An aspartate flanked by a glutamine and a pair of leucines marks this site, where a charged stretch runs into a hydrophobic strand. The target is a DUF4288 domain-containing protein from Kangiellaceae, possibly just one domain of it, and the binder is an antibody Fv. Every structure and outcome here comes from a computer model, with nothing measured at the bench.

Target: MKVFVIETHLLGGEQDHGVFECQENAQKYIEQNDSLHGSPEVLQLTVIGHIEQIGVVYAASSYDAEQDLLFFESVYGNRDDAQQAAGANGLVLRRKIIKKSDF

Starting design: VH: EVQLVESGGGLVQPGGSLRLSCATSGYTFDFYGIHWMRQAPGKGLEWVAGINLVVNIPSHNQRFMDRFTISVDKSTSTAYMQMNSLRAEDTAVYYCARRPVYFRSFGLSAFDVWGQGTLVTVSS VL: DIQMTQSPSSLSASVGDRVTITCRASQDISNYLNWYQQKPGKAPKLLIYYASSLQSGVPSRFSGSGSGTDYTLTISSLQPEDFATYYCQQSYKKPITFGQGTKVEIK

Co-folded model of the target and the binder:
Amino acid sequence: MKVFVIETHLLGGEQDHGVFECQENAQKYIEQNDSLHGSPEVLQLTVIGHIEQIGVVYAASSYDAEQDLLFFESVYGNRDDAQQAAGANGLVLRRKIIKKSDF
Amino acid sequence: EVQLVESGGGLVQPGGSLRLSCATSGYTFDFYGIHWMRQAPGKGLEWVAGINLVVNIPSHNQRFMDRFTISVDKSTSTAYMQMNSLRAEDTAVYYCARRPVYFRSFGLSAFDVWGQGTLVTVSS
Amino acid sequence: DIQMTQSPSSLSASVGDRVTITCRASQDISNYLNWYQQKPGKAPKLLIYYASSLQSGVPSRFSGSGSGTDYTLTISSLQPEDFATYYCQQSYKKPITFGQGTKVEIK
């Protein structure tokens, strides 16, 4: 399963912009939101692992203590795979996929 | 617009204490790092302390030992720096700055927005 | 600690000149290198992040290059408003450290 997210250099809410079912709606979101910084782009991702709930994904970011940065890993179908990728000090966020019809 | 405004600077005697504030607006405070830098008159920039608010992990420059401590109040989107046992060499302009803490292919890990600074003068 | 050494400490140049400022790290910092401009009485302003990425709103005459321990800020055609002090800064490893600064004067 593939989803679309908005990548910016300033991801200060990482997935606040949502996880989209289709590329066109992610692109429209960029056009409609002048508050996006850092040259926003649409990134296509393949959902990793077993899908626990239809229409829901888990975004994982790992934490690097030396650089004091969170590194985005990917989107996962279930919380356990996302948590393993994020590690103990990382971040896992549950996201509802924004459906084509919802936009 | 994103804004950071420092306050709490002033004149203080050696050995004294001062608390600096950094009031933020125009962005989601909890999703960034917030850091203090200082600049002595005619000198360069020096990192003092910071906190990554996504993971709530502070970092302090050990050059200052335990004298300077960063804290935050998320309900008011404000960062603080408690400065104790002040010395003449701590005389500087103190800046707060925001740091994005998420890194992707071309991630920003720099101080992208700064306040205008607040002057701390420690009489010698 | 990672020491950052800028060169030169100061320079004078004419409007339209190409200006080059170098920054050397005491160890490999893997492009975690940022450049700031500071005008007198003002806070620093981010110009370049991650060695070569241009911050939004910064004129395209500013560019960054380098890797490993050696990094360069270039102003392709110096303008009167570029009179300032420039700092490099590494974000690879705590404590975060800055170069000592390079003062650019227009002659």
């Amino acid at each position: 399963m593939k989803v679309f997210v908005i990548e910016t250099h300033l991801l200060g809410g990482e997935q606040d912009h949502g996880v989209f079912e289709c590329q066109e709606n992610a692109q429209k979101y960029i056009e409609q939101n002048d508050s996006l910084h850092g040259s926003p782009e649409v990134l296509q991702l393949t959902v990793i692992g077993h899908i626990e709930q239809i229409g829901v994904v888990y975004a994982a970011s790992s934490y690097d203590a030396e650089q004091d940065l969170l590194f985005f890993e990917s989107v996962y179908g279930n919380r356990d795979d996302a948590q393993q990728a994020a590690g103990a000090n990382g971040l896992v966020l549950r996201r509802k996929i924004i459906k084509k019809s919802d936009f | 617009e994103v804004q950071l405004v420092e306050s709490g600077g002033g004149l203080v005697q050696p050995g004294g204490s001062l608390r600096l504030s950094c009031a933020t607006s125009g962005y989601t405070f909890d999703f960034y790092g917030i850091h203090w830098m200082r600049q002595a008159p005619g000198k360069g920039l020096e990192w003092v302390a910071g906190i990554n608010l996504v993971v709530n992990i502070p970092s302090h420059n050990q050059r200052f030992m335990d004298r300077f401590t960063i804290s935050v109040d998320k309900s008011t989107s404000t960062a603080y720096m408690q400065m104790n046992s002040l010395r003449a060499e701590d005389t500087a302009v103190y800046y707060c700055a925001r740091r994005p803490v998420y890194f992707r292919s071309f991630g920003l890990s720099a101080f992208d927005v700064w306040g205008q600074g607040t002057l701390v003068t420690v009489s010698s | 600690d990672i020491q950052m050494t800028q060169s030169p400490s100061s320079l004078s140049a004419s409007v339209g000149d190409r200006v080059t400022i170098t920054c050397r790290a005491s160890q490999d910092i893997s492009n975690y290198l940022n450049w700031y401009q500071q005008k007198p009485g003002k806070a620093p302003k981010l110009l370049i992040y991650y060695a070569s990425s241009l911050q939004s709103g910064v004129p395209s005459r500013f560019s960054g290059s380098g890797s490993g321990t050696d990094y360069t800020l270039t102003i392709s055609s110096l303008q009167p408003e570029d009179f300032a002090t420039y700092y490099c800064q590494q974000s690879y490893k705590k404590p975060i450290t800055f170069g000592q600064g390079t003062k650019v004067e227009i002659k």

Numbering is sequential along each chain. Binder residues are marked heavy or light, and all others are the target's. Each mutant is compared with the baseline, the best design so far.

Initially, heavy CDR-H3 makes backbone hydrogen bonds with Leu70, while heavy Arg99 and heavy Arg104 form salt bridges with Asp68 and Glu7, respectively.

What happens when lysine and arginine trade places, in heavy p.Arg104Lys/light p.Lys94Arg?

Result: The pair is predicted to be harmless, and the baseline stands. Heavy Lys104 still touches Glu7 and Phe72 but loses the salt bridge and Leu11. Light Arg94, in CDR-L3, keeps the bond to Ala65's backbone and adds contact with Asp68, possibly compensating.

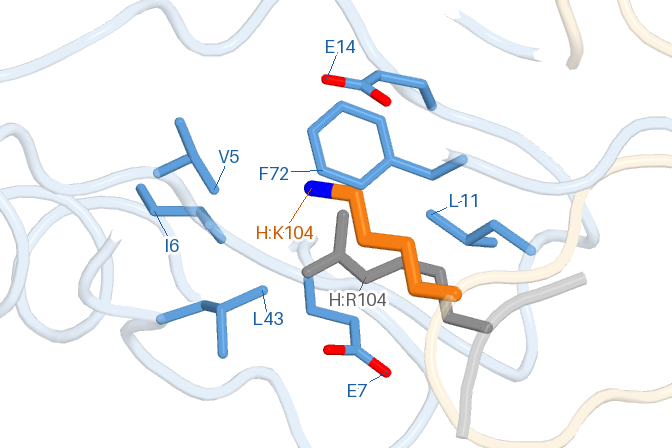
Heavy p.Arg104Lys near Glu7 and Phe72, with the old side chain gray, the new one orange and target residues blue. These views use one predicted model apiece and draw its polar contacts as dashes; a bond that most other predictions lack is treated as absent in the text.

What about heavy p.Tyr32His/light p.Ser91Asn, in CDR-H1 and CDR-L3?

Result: The calculation has no preference, so neither swap stays. Heavy His32 grazes Gly13 where tyrosine had no steady partner, and light Asn91 loses serine's faint touch on Gln67. The pose shifts, trading contacts elsewhere.

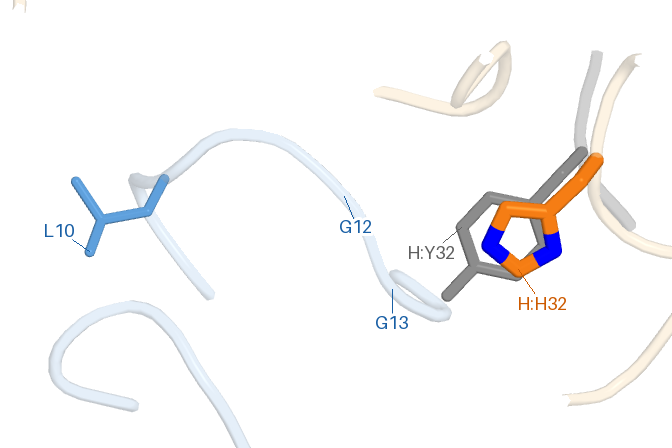
Heavy p.Tyr32His near Leu10, Gly12 and Gly13.

How does heavy p.Tyr32Leu/p.Arg99Gly fare?

Result: This mutant is less likely to bind, by the model. Heavy Leu32 only brushes Leu11. Glycine gives up arginine's salt bridge to Asp68 and its bond to Gln67's backbone, and heavy Asn52 also releases Asp68. Leaving that carboxylate without these partners is the probable cost.

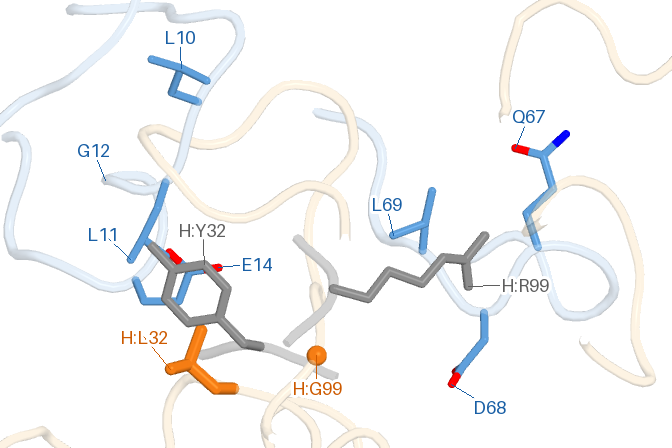
Heavy p.Tyr32Leu/p.Arg99Gly with Leu11, Gln67 and Asp68.

Suppose two aromatic rings go, in heavy p.Phe103Ser/light p.Tyr92Glu?

Result: The mutant ties by the score, leaving the baseline unchanged. Heavy Ser103 loses Leu69 but retains Phe71 and the backbone bond to Leu70, suggesting the ring is dispensable. Light Glu92 bonds to Gln67, which tyrosine only skimmed, while light Tyr32 loses its own bond there.

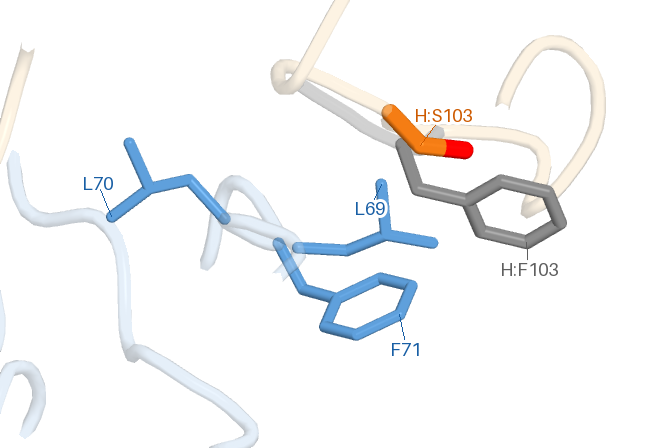
Heavy p.Phe103Ser beside Leu69, Leu70 and Phe71.

What do branched side chains do in heavy p.Ser105Thr/light p.Lys94Ile?

Result: They are predicted to improve binding, and both enter the baseline. Light Lys94 bonded to Ala65's backbone; isoleucine instead pairs backbone to backbone with Glu66 and rests against Asp68. Heavy Thr105 grazes Phe71 as well as Glu7, and heavy Tyr102 gains a bond to Ser61. A closer fit may explain the gain, though neither swap is isolated.

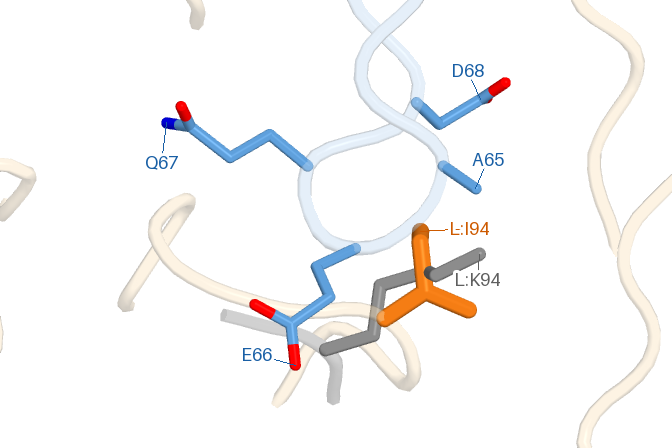
Light p.Lys94Ile beside Ala65, Glu66, Gln67 and Asp68.

How does added positive charge fare, in heavy p.Ser59Lys/light p.Tyr92Arg?

Result: It is predicted to be neutral and is not kept. Heavy Lys59, in CDR-H2, bonds to Ala65's backbone and leans on Asp68, which serine hardly reached. Light Arg92 skims Asp64 in addition to Glu66 and Gln67. Despite the acidic neighbors, neither forms a salt bridge.

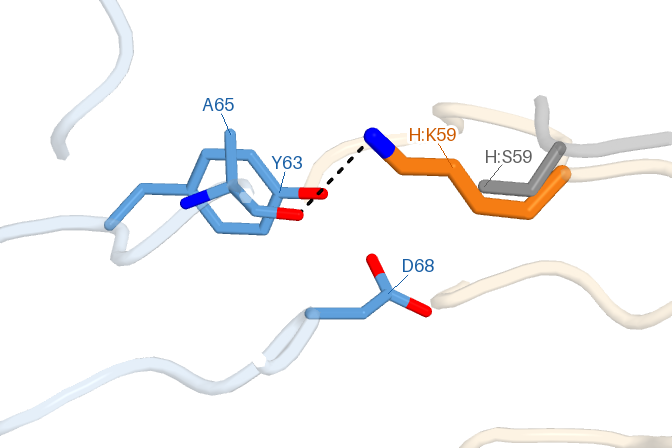
Heavy p.Ser59Lys near Tyr63, Ala65 and Asp68.

And heavy p.Thr28Lys/p.Arg99Lys/p.Val101Ser with light p.Tyr92Glu?

Result: The calculation disfavors this set. Heavy Lys99 keeps a bond to Asp68's backbone but loses Gln67 and the salt bridge, perhaps because one amine cannot span the partners of arginine's broad guanidinium. Heavy Lys28 drops threonine's bond to Glu14, and heavy Ser101 loses valine's contact with Leu69, so blame may be shared. Light Glu92 again bonds to Gln67.

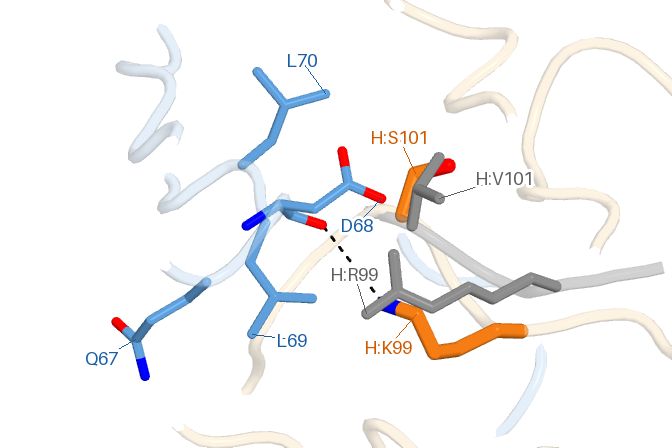
Heavy p.Arg99Lys/p.Val101Ser along Gln67, Asp68, Leu69 and Leu70.

What follows from heavy p.Arg104Trp/p.Phe106Ile with light p.Ser53Asn/p.Tyr92Glu?

Result: The mutant is superior by the score and becomes the baseline. Heavy Trp104 forfeits the Glu7 salt bridge but adds Val5 to its contacts with Glu7, Leu43 and Phe72, plausibly suiting this largely hydrophobic patch. Heavy Ile106 and light Glu92 remain marginal, and light Asn53 has no steady partner. Credit cannot be assigned to one swap.

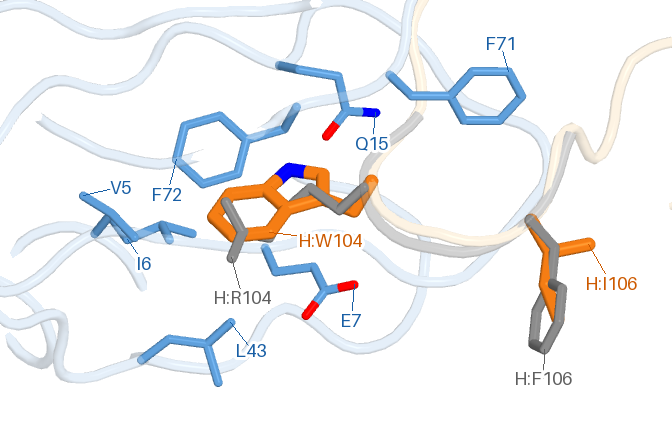
Heavy p.Arg104Trp/p.Phe106Ile with Val5, Glu7, Leu43, Phe71 and Phe72.

What if one chain gains a ring and the other loses one, in heavy p.Ile57Phe/light p.Tyr32Met?

Result: This is predicted to impair binding. Heavy Phe57 meets Tyr63 and Asn89 just as isoleucine did. Light Met32, in CDR-L1, only brushes Gln67 and Leu69, so losing tyrosine's flat face against Gln67 may be responsible.

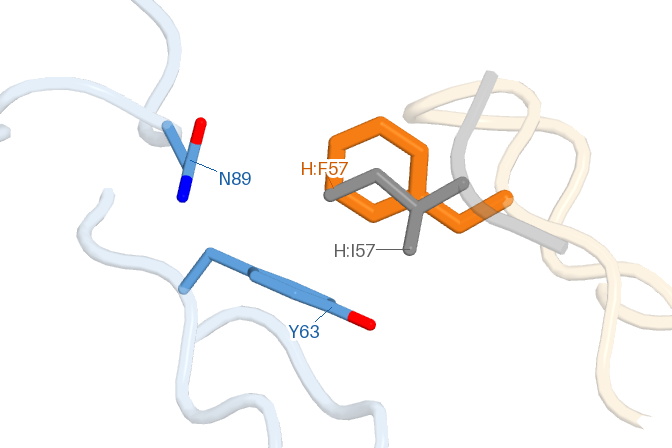
Heavy p.Ile57Phe beside Tyr63 and Asn89.

How does the interface respond to heavy p.Phe31Met/p.Phe103Pro/p.Gly107Pro/p.Ala110Gly?

Result: Binding becomes less likely, by the model. Heavy Pro103 touches Leu70 but loses Leu69, Phe71 and the backbone bonds to Leu70 and Phe72. Proline has no amide hydrogen to donate, which probably disrupts the strand pairing. Heavy Met31 picks up Gln15, heavy Pro107 loses glycine's faint contacts, and heavy position 110 stays out of contact.

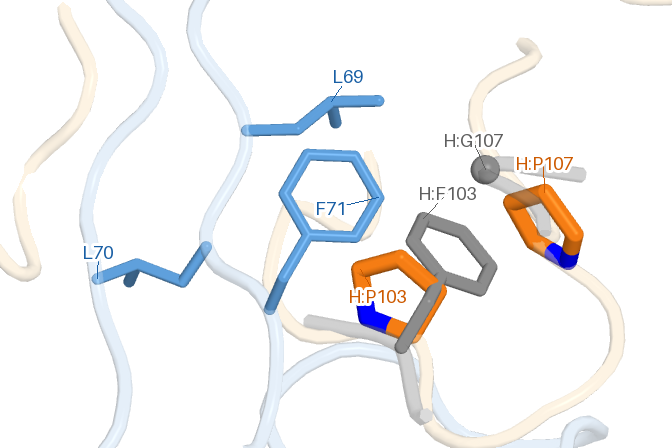
Heavy p.Phe103Pro/p.Gly107Pro beside Leu69, Leu70 and Phe71.

What becomes of heavy p.Ser59Met/p.Arg99Gly/p.Pro100Thr/p.Leu108Met?

Result: It is strongly disfavored by the calculation. The model cannot place it reliably, so its contacts are unknown. In the baseline, heavy Arg99 holds Asp68, heavy Ser59 skims it, heavy Pro100 meets Leu11, and heavy Leu108 covers His9 and Leu10. Removing the arginine is again a suspect.

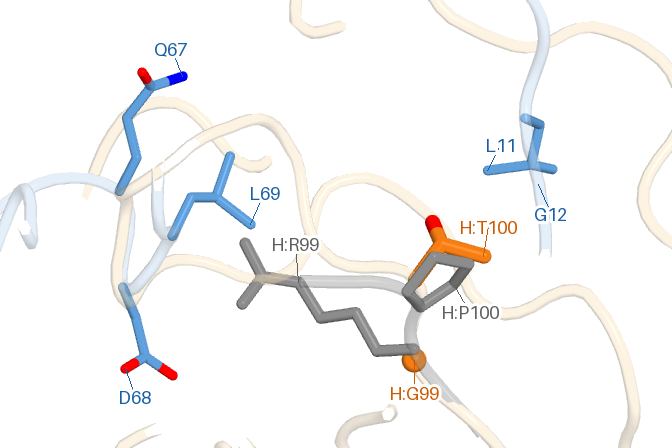
Heavy p.Pro100Thr/p.Arg99Gly laid onto the baseline's pose, near Leu11, Gln67 and Asp68.

What of heavy p.Asn52Thr/p.Ile57Leu with light p.Tyr32Phe/p.Tyr49Glu?

Result: The mutant is far inferior by the score. Heavy Thr52 keeps asparagine's bond to Asp68's side chain but not its backbone, while heavy Val54 and Val55 lose Leu70, suggesting CDR-H2 sits less snugly. Heavy Leu57 preserves its contacts, light Phe32 adds Leu69 and Phe71, and framework light Glu49 meets Leu11 instead of grazing Leu10. These local changes hardly explain so large a drop.

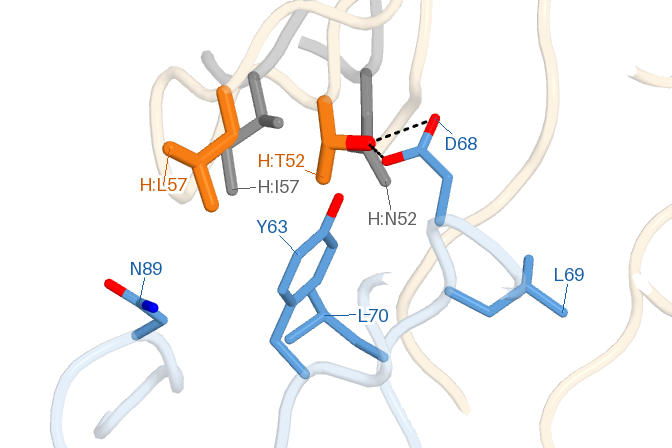
Heavy p.Asn52Thr/p.Ile57Leu with Tyr63, Asp68, Leu70 and Asn89.

What happens with heavy p.Phe103Val/p.Trp104Arg?

Result: The pair is predicted to be helpful and joins the baseline. Heavy Val103 loses Leu69 but keeps Phe71 and the backbone bonds, and valine generally suits strands. Heavy Arg104 retains tryptophan's contacts, regains Leu11 and the Glu7 salt bridge, and bonds to Ile6's backbone. Heavy Leu108 also gains backbone pairing with His9. Since tryptophan belonged to an earlier gain, arginine's merit may depend on its neighbors.

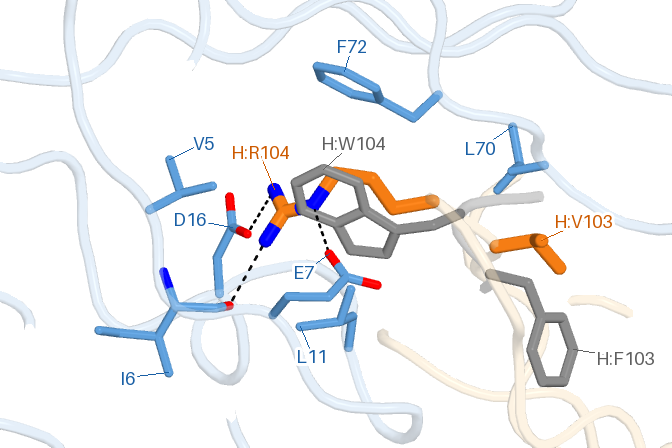
Heavy p.Trp104Arg/p.Phe103Val with Val5, Ile6, Glu7, Leu70 and Phe72.

How do CDR-H1 and CDR-H2 take heavy p.Phe31Leu/p.Ile57Pro?

Result: The swaps are predicted to be very harmful. Heavy Phe31 lay against Gly13 and Glu14, whereas leucine merely grazes Asp16, and heavy Pro57 abandons Tyr63. The pose shifts and heavy Arg99 loses its salt bridge, so these outer contacts may steady the center.

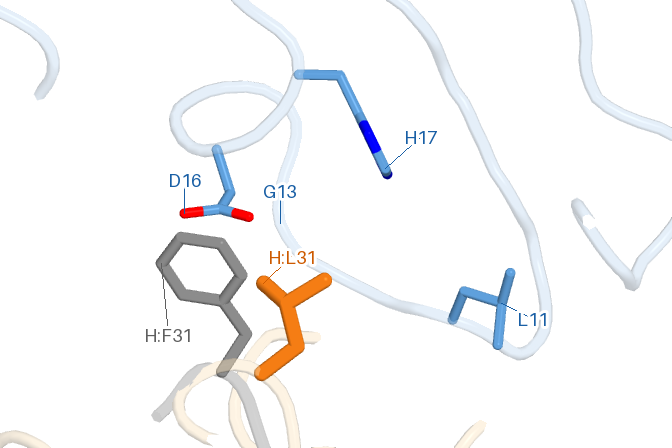
Heavy p.Phe31Leu near Gly13 and Asp16, with the old binder laid onto the new pose.

And heavy p.Asn52Asp/p.Leu108Asn with light p.Tyr49Phe/p.Ile94Phe?

Result: This mutant is far less likely to bind, by the model, which finds no dependable arrangement. Heavy Asp52 might repel Asp68, asparagine's partner. Light Phe49 lacks a hydroxyl for tyrosine's bond to His9, heavy Asn108 replaces a hydrophobic contact with His37, and light Phe94 could crowd Asp68. All of this remains inference.

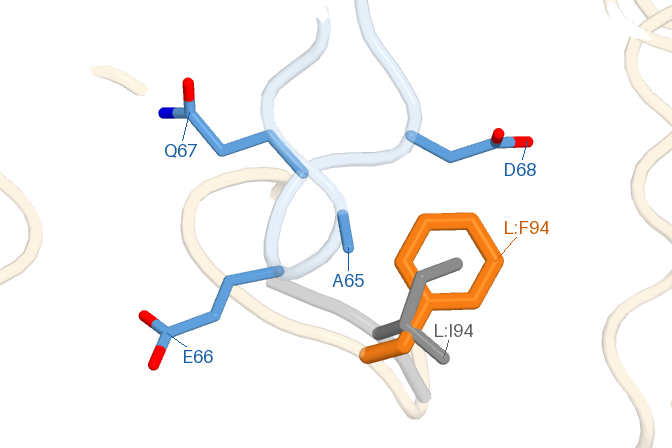
Light p.Ile94Phe with Ala65, Glu66, Gln67 and Asp68.

The best design overall carries heavy p.Phe103Val/p.Ser105Thr/p.Phe106Ile and light p.Ser53Asn/p.Tyr92Glu/p.Lys94Ile. It is far superior to the start by the score, and its modelled interface is confident.

Final design: VH: EVQLVESGGGLVQPGGSLRLSCATSGYTFDFYGIHWMRQAPGKGLEWVAGINLVVNIPSHNQRFMDRFTISVDKSTSTAYMQMNSLRAEDTAVYYCARRPVYVRTIGLSAFDVWGQGTLVTVSS VL: DIQMTQSPSSLSASVGDRVTITCRASQDISNYLNWYQQKPGKAPKLLIYYASNLQSGVPSRFSGSGSGTDYTLTISSLQPEDFATYYCQQSEKIPITFGQGTKVEIK

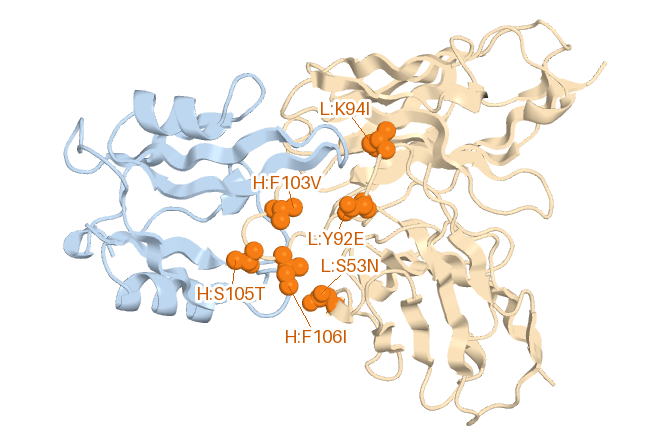
The final complex, target pale blue and binder pale orange, with side chains that differ from the start as orange spheres.

What, then, does this target want? The predictions favor heavy Arg99 and heavy Asn52 around Asp68, and backbone pairing from heavy positions 101 and 103 to Leu70 and Phe72, with valine serving at both. Heavy position 104 suits a large side chain covering Val5, Leu43 and Phe72, here an arginine that also bridges to Glu7.

Around that core, they favor heavy Tyr102 over Leu11, heavy Thr105 at Glu7, heavy Leu108 and light Tyr49 at His9 and His37, and light Ile94 by Glu66. Heavy Phe31, heavy Ile57 and light Tyr32 supply outer packing.

They disfavor designs that replace heavy Arg99 or Asn52, or put proline at heavy position 57 or 103, while extra positive charge near the acidic loop brings no predicted gain. Because the swaps always came in groups, each single-position preference remains tentative.